Scientist: The binder covers a stretch of β-strands, with flanking loops and helix residues, on a GNAT family acetyltransferase from Pseudovibrio.

The target sequence, possibly a single domain, is MTLILSSDDAPHFLTQLCDWFAQEWGELDPVNLRQSDLEGPSPLLAISEEGKLIGGLAFTIAPEPQSTTNSIWINALLVAPEHRRKGIASKLVSAAEKAAALKGITELFVYTEYAALYTGCFWELLETKEGNSVLSKALEPRVREEPL

The starting minibinder, 69 residues long, is NEELEEITISSFDFIGLYMFAARIGQQKYLEAGKVEPNPDGTVTITMTKEIAEIVRKLLERMRRAFRRQ

Co-folded model of the target and the binder:
Amino acid sequence: MTLILSSDDAPHFLTQLCDWFAQEWGELDPVNLRQSDLEGPSPLLAISEEGKLIGGLAFTIAPEPQSTTNSIWINALLVAPEHRRKGIASKLVSAAEKAAALKGITELFVYTEYAALYTGCFWELLETKEGNSVLSKALEPRVREEPL
Amino acid sequence: NEELEEITISSFDFIGLYMFAARIGQQKYLEAGKVEPNPDGTVTITMTKEIAEIVRKLLERMRRAFRRQ
């Protein structure tokens, strides 16, 4: 089964993820995935049973809509084409919610062309314009995981 | 003494600009400006002339990438 890990737990995949993000967005400079002076979560990895990187999700810090207050946003999400339609993107989004909640973040935001992925994860649609949407998710506080 | 310029765009377009800039590691140019949301749903960014030229180029690049019109 697909394993979702923090890049903190498997840092050798982070370089591969960053290269993959750069390839997907063309001539864009690399996403600032490896340095955070803020308390956002580290990028997340989706790893196949064979130990290959098959997806990832990264965060950034940006102002909330209509505000000067900064919040955490999902900034990037990729799943390898041959691994799509298997719920991996939804697993990455759910893991992002949990990772953010563990850091005390109370709300996540996203700017995306794929609003249906996020409404399917029960995110609230805030606005859509010209094929792009802003969505948010209020997070439940997470203070510890349940014991086995 | 620095000459300041203002750029006013919709709040939604500012979000798109910020996300685009962040993906290419250039959000610092937006952060260098003073950002003020307005009651009419726009955002005004006040910055030096040099930073404004960079931000306008980012906005043009974003519009090409997203085909907003």

Colleague: Its first helix makes most of the contacts, lying across target T60, W73 and Y111. All structures and binding effects here are computed, and none is measured.

Scientist: Take A22S+R23Q, in that helix. Binder A22 rests on target T60, while R23 lies against W25 and hydrogen-bonds to N75.

Colleague: It ranks lower, with no reliable binding pose. Glutamine may be too short to replace arginine's contacts, though either replacement could be responsible.

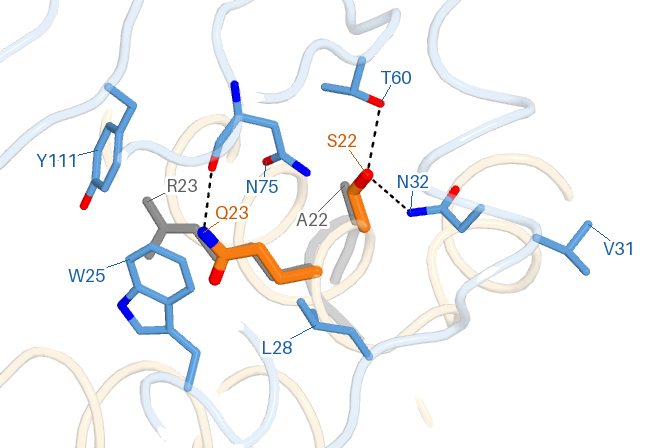
R23Q+A22S near target W25, T60 and N75, with old side chains gray, new ones orange and target residues blue. Here and below, any dashes link polar atoms that lie close in one sampled model; the text counts only contacts that most of the models share.

Scientist: What about R61M? This arginine in the binder's third helix just grazes target L28.

Colleague: The ranking is essentially unchanged. Methionine finds no lasting contact, and binder R23 loses a hydrogen bond to N75. Position 61 seems to contribute little here.

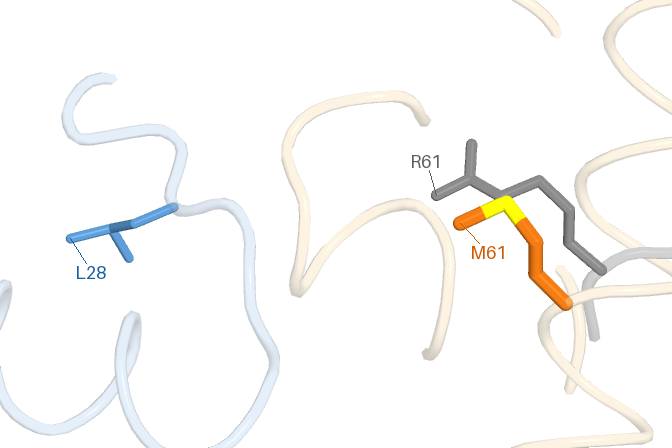
R61M beside target L28.

Scientist: And A22F+G25Y? A22 sits on T60, and binder G25, in a loop, brushes target P30.

Colleague: A large predicted loss, and the complex has no dependable pose. Two rings probably overfill spaces that held a methyl group and a hydrogen.

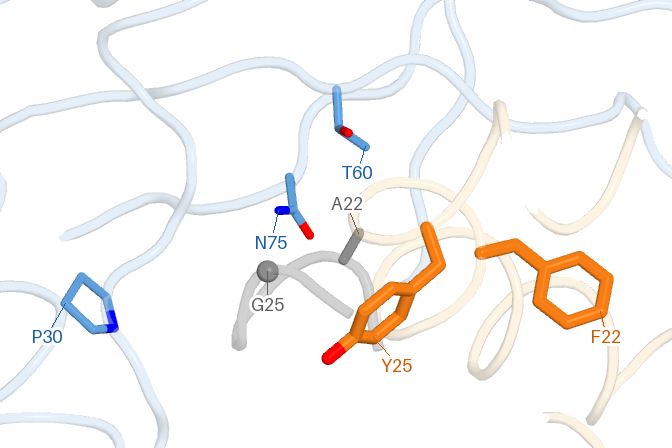
A22F+G25Y overlaid on the earlier design's pose, near target P30, T60 and N75.

Scientist: G16A adds a methyl in the first helix, where glycine hardly reaches target Y111.

Colleague: That is predicted to improve binding, and it becomes the working design. Alanine packs against Y111, and its greater helix propensity may also help.

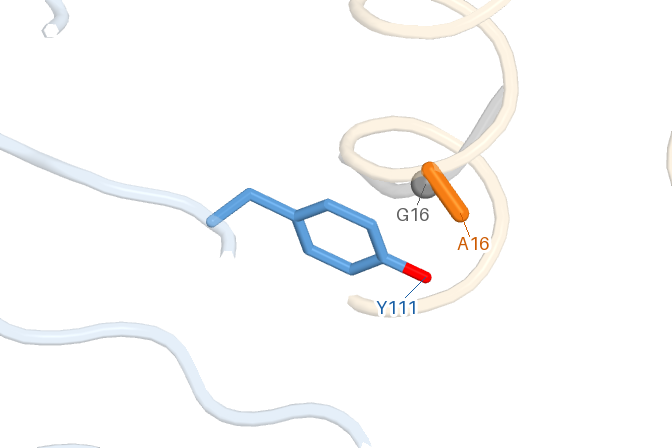
G16A beside target Y111.

Scientist: How does I15Y+A22Y fare? Binder I15 nestles among target P65, W73, Y111 and V134, and A22 now lightly touches T60 and N75.

Colleague: It ranks far lower, without a credible pose. Both side chains face the target, so I suspect at least one tyrosine lacks room.

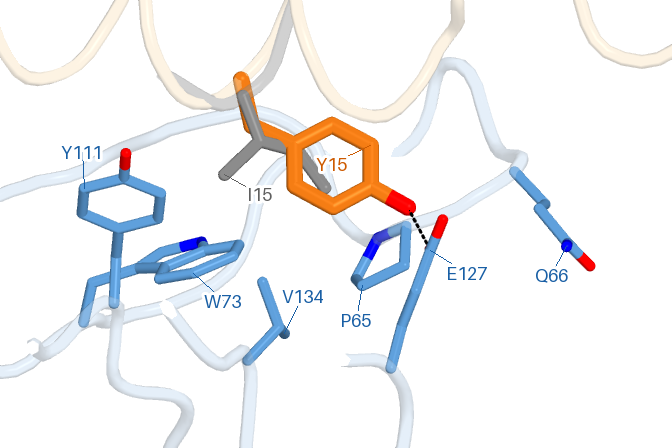
I15Y among target P65, W73, Y111 and V134.

Scientist: Consider F12Y+R23H. Binder F12 lies against target Y111, V134 and the turn from E127 to S133. R23 contacts W25 and bonds to the N75 backbone.

Colleague: Binding is predicted to be greatly impaired, and the placement becomes uncertain. Histidine lacks arginine's reach, and the added hydroxyl may disturb a close fit at position 12.

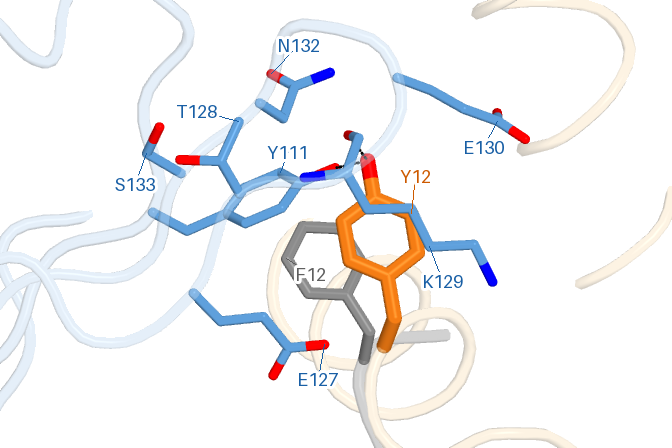
F12Y near target Y111, K129 and N132.

Scientist: Suppose the pair is F12Y+F14T. F12 has that same site, and its helix neighbor F14 leans on target P63.

Colleague: A predicted loss. Y12 retains only Y111 and K129, and T14 has no steady partner. Binder S11 loses its hydrogen bond to the Q66 backbone, and D13 its salt bridge to K129. New contacts, binder I24 with E27 and V35 with P63, apparently fail to compensate.

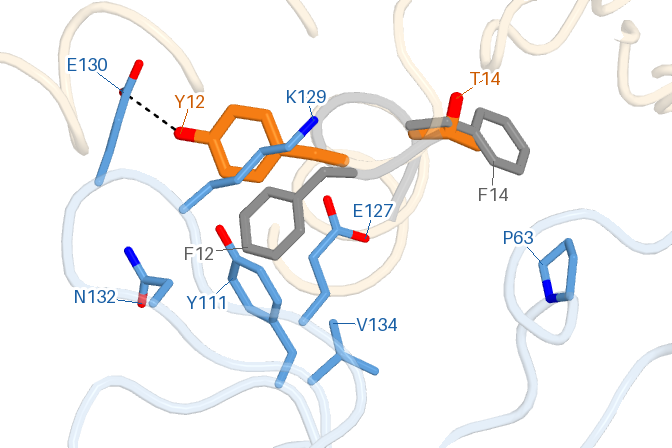
F12Y+F14T with target P63, Y111 and K129.

Scientist: What happens with Y18L+A22L? In the first helix, Y18 covers target A62 and P63, while A22 skims T60 and N75.

Colleague: It ranks much lower and yields no trustworthy pose. Leucine gives up a flat ring at 18 and adds bulk at 22, and either could spoil the fit.

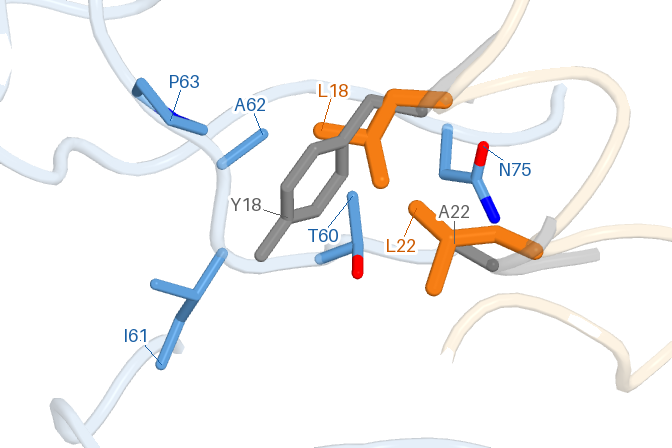
A22L+Y18L near target T60, A62, P63 and N75.

Scientist: And D13N+M19W? Binder D13 forms the salt bridge with K129, and M19 reaches target T60, W73 and Y111.

Colleague: The predicted loss is large, with no convincing pose. Asparagine removes the charge, and rigid tryptophan may not fit where flexible methionine does. I cannot separate those effects.

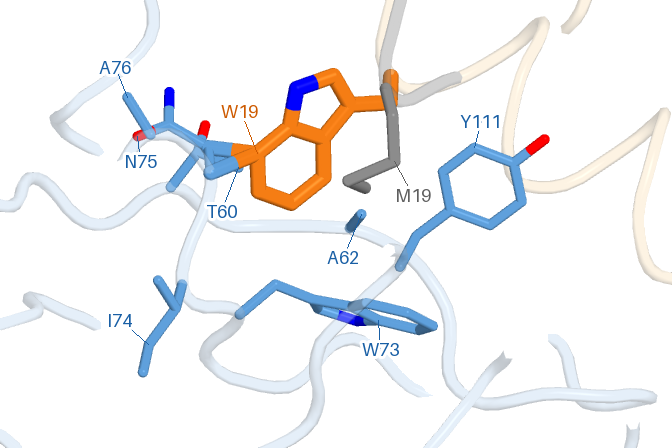
M19W among target T60, W73 and Y111.

Scientist: Take Y18W+P37V. Y18 lies on A62 and P63, and P37, in the binder's second strand, meets target Q66, S67 and T68.

Colleague: This ranks higher, so both replacements enter the working design. W18 keeps the packing and adds a hydrogen bond to the target I61 backbone, plausibly through its indole NH. V37 touches Q66 and S67, while binder V35 picks up T68. Binder S11 and G41 each lose a hydrogen bond to Q66, although S11 still bonds to its backbone. Either replacement could supply the gain.

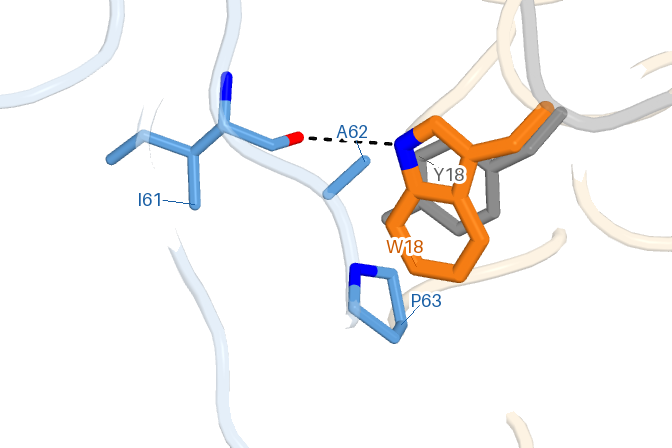
Y18W with target I61, A62 and P63.

Scientist: What of S10W+I24H? Binder S10, in the first strand, grazes K129. I24, at the first helix's end, grazes target D29 and N32.

Colleague: It ranks about level. W10 still only skims K129, and H24 brushes W25 and E27, while binder G25 gains a backbone hydrogen bond with E27. These edge positions seem tolerant, and the working design stays.

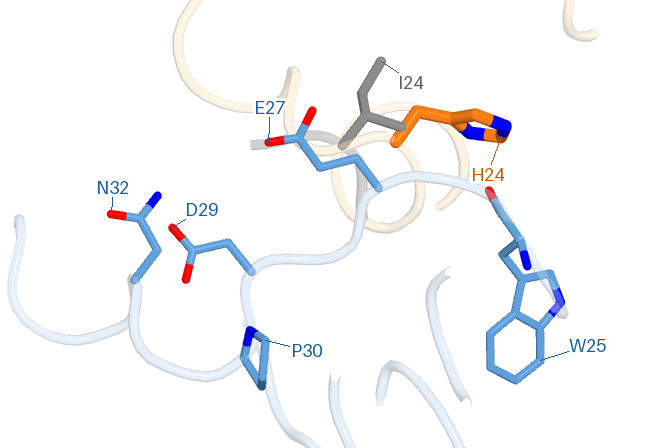
I24H near target W25, E27, D29 and N32.

Scientist: A16G would remove the methyl resting on Y111.

Colleague: There is no clear predicted change, though glycine again makes only faint contact. Alanine's earlier advantage may depend on the surrounding design, and the contacts don't explain the difference. A16 is retained.

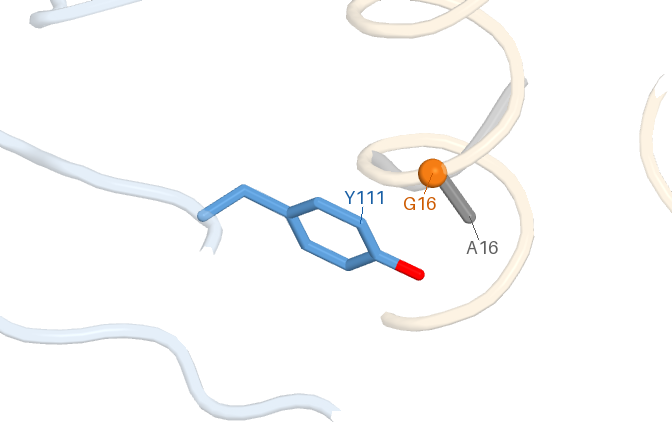
A16G beside target Y111.

Scientist: How about S11M+M19K? S11 bonds to the Q66 backbone, and M19 contacts T60, W73 and Y111.

Colleague: It is predicted to impair binding severely, leaving the pose unresolved. The serine hydroxyl goes, and lysine brings a charge into a largely nonpolar site. Both are plausible costs.

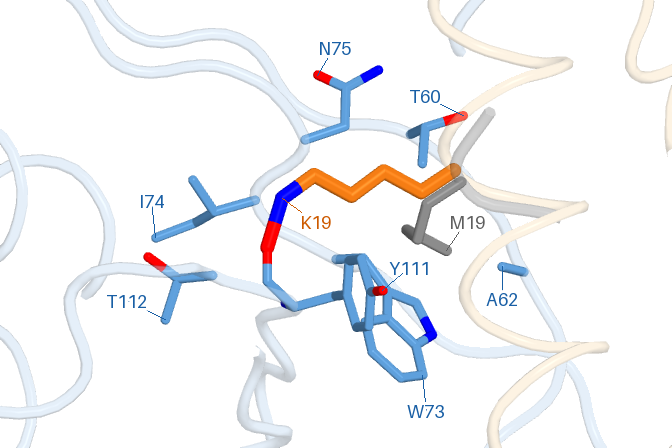
M19K among target T60, W73 and Y111.

Scientist: And A16V+A22S, where the binder's alanines face Y111 and T60?

Colleague: That ranks far lower, with no reliable pose. Branched valine suits helices less well and could crowd Y111, but this pair alone cannot assign the blame.

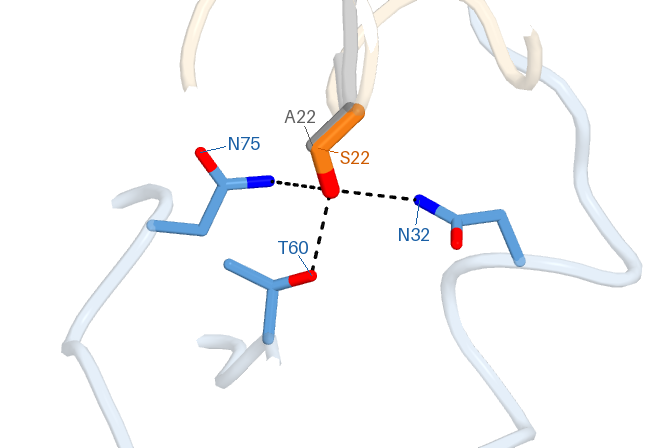
A22S near target N32, T60 and N75.

Scientist: Then what does A22S do by itself, against T60?

Colleague: The ranking holds steady, so A22 stays. Serine keeps the packing and hydrogen-bonds to T60, perhaps just repaying the cost of burying its hydroxyl. That points to A16V in the previous loss and, less directly, to R23Q in the first variant.

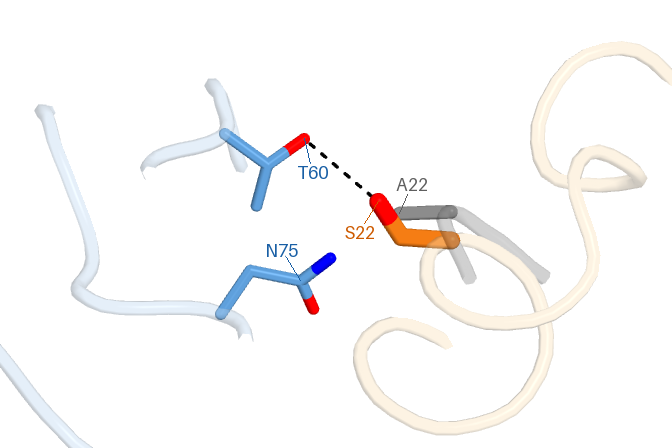
A22S with target T60 and N75.

Scientist: Consider S11A+I15F. S11 has its Q66 backbone bond, and I15 sits among P65, W73, Y111 and V134.

Colleague: A large predicted loss, and no pose can be trusted. As with tyrosine, a ring at 15 may be too big, although alanine also forfeits the hydrogen bond.

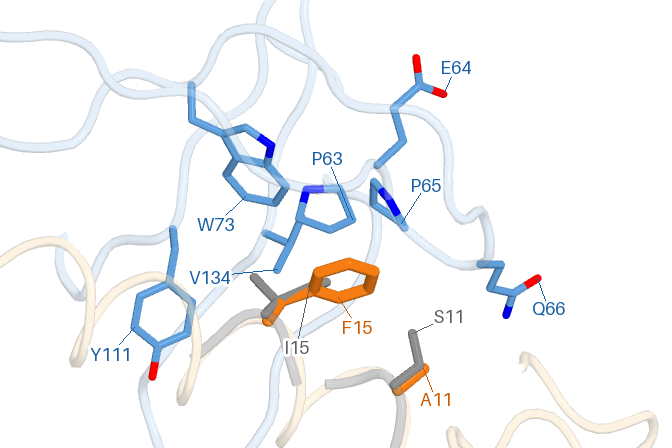
I15F+S11A near target P65, Q66, W73 and Y111.

Scientist: What about F12Y+E36M? F12 occupies its site between Y111 and the turn around K129. E36, in the binder's second strand, scarcely touches target T68.

Colleague: It ranks lower. Y12 hydrogen-bonds to the backbones of N132 and S133 but loses T128, and M36 makes no sustained contact. Every variant with F12Y has lost ground, which suggests phenylalanine fits better, though F12Y never appears alone.

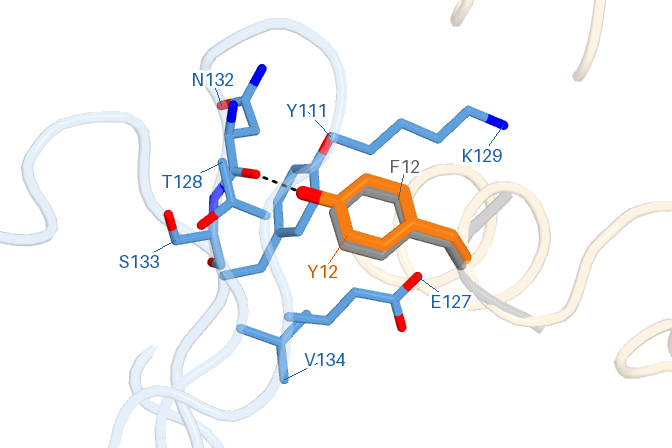
F12Y with target Y111, T128, N132 and S133.

Scientist: And I15T+I24V? I15 touches P65, W73, Y111 and V134, while I24 brushes D29 and N32.

Colleague: A predicted gain, and both join the working design. T15 contacts only W73 and Y111, and V24 settles against target E27. Smaller side chains might let the helix seat better, but the contacts don't clearly explain the gain or show which replacement matters.

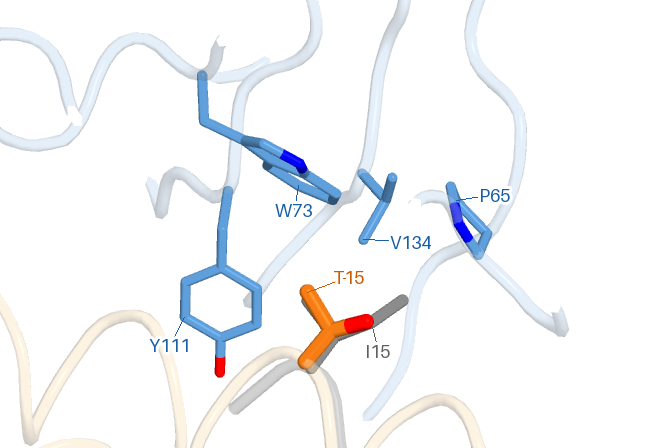
I15T among target P65, W73, Y111 and V134.

Scientist: What does W18L do? The tryptophan covers A62 and P63 and bonds to the I61 backbone.

Colleague: It is predicted to impair binding. Leucine keeps A62 and P63, but its side chain cannot make the hydrogen bond, and binder F14 loses contact with P63. The indole seems to contribute both shape and a donor, so W18 stays.

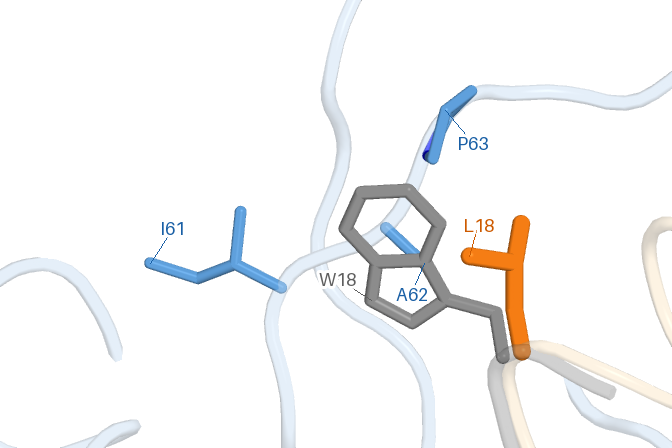
W18L with target I61, A62 and P63.

Scientist: Which design comes out best overall?

Colleague: The one carrying I15T+G16A+Y18W+I24V+P37V, which ranks far higher than the start and has a confidently predicted interface.

Its sequence is NEELEEITISSFDFTALWMFAARVGQQKYLEAGKVEVNPDGTVTITMTKEIAEIVRKLLERMRRAFRRQ

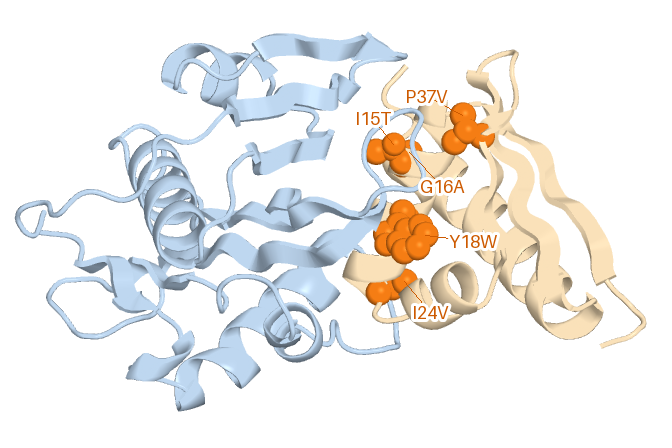
The final complex, with the target pale blue, the binder pale orange and side chains that differ from the start as orange spheres.

Scientist: So what does this target want from a binder?

Colleague: The predictions favor a helix with closely fitted side chains: phenylalanine at 12 between target Y111 and the K129 turn, another at 14 on P63, and flexible methionine at 19 across T60, W73 and Y111. At 18 they favor tryptophan, which covers A62 and P63 while bonding to the I61 backbone. Compact residues suit the positions between: threonine or isoleucine at 15, alanine or glycine at 16, and alanine or serine at 22.

Around that core, the best design keeps binder S11, D13 and R23 bonded to target Q66, K129 and N75, with valines at 24 and 37 against the loops. Binder R61, R67 and R68 also form modelled salt bridges with target E27, E130 and E113.

The predictions argue against valine at 16 and leucine at 18. On evidence from paired replacements only, they also disfavor rings at 15, bulk at 22, tyrosine at 12, tryptophan or lysine at 19, and shortening R23.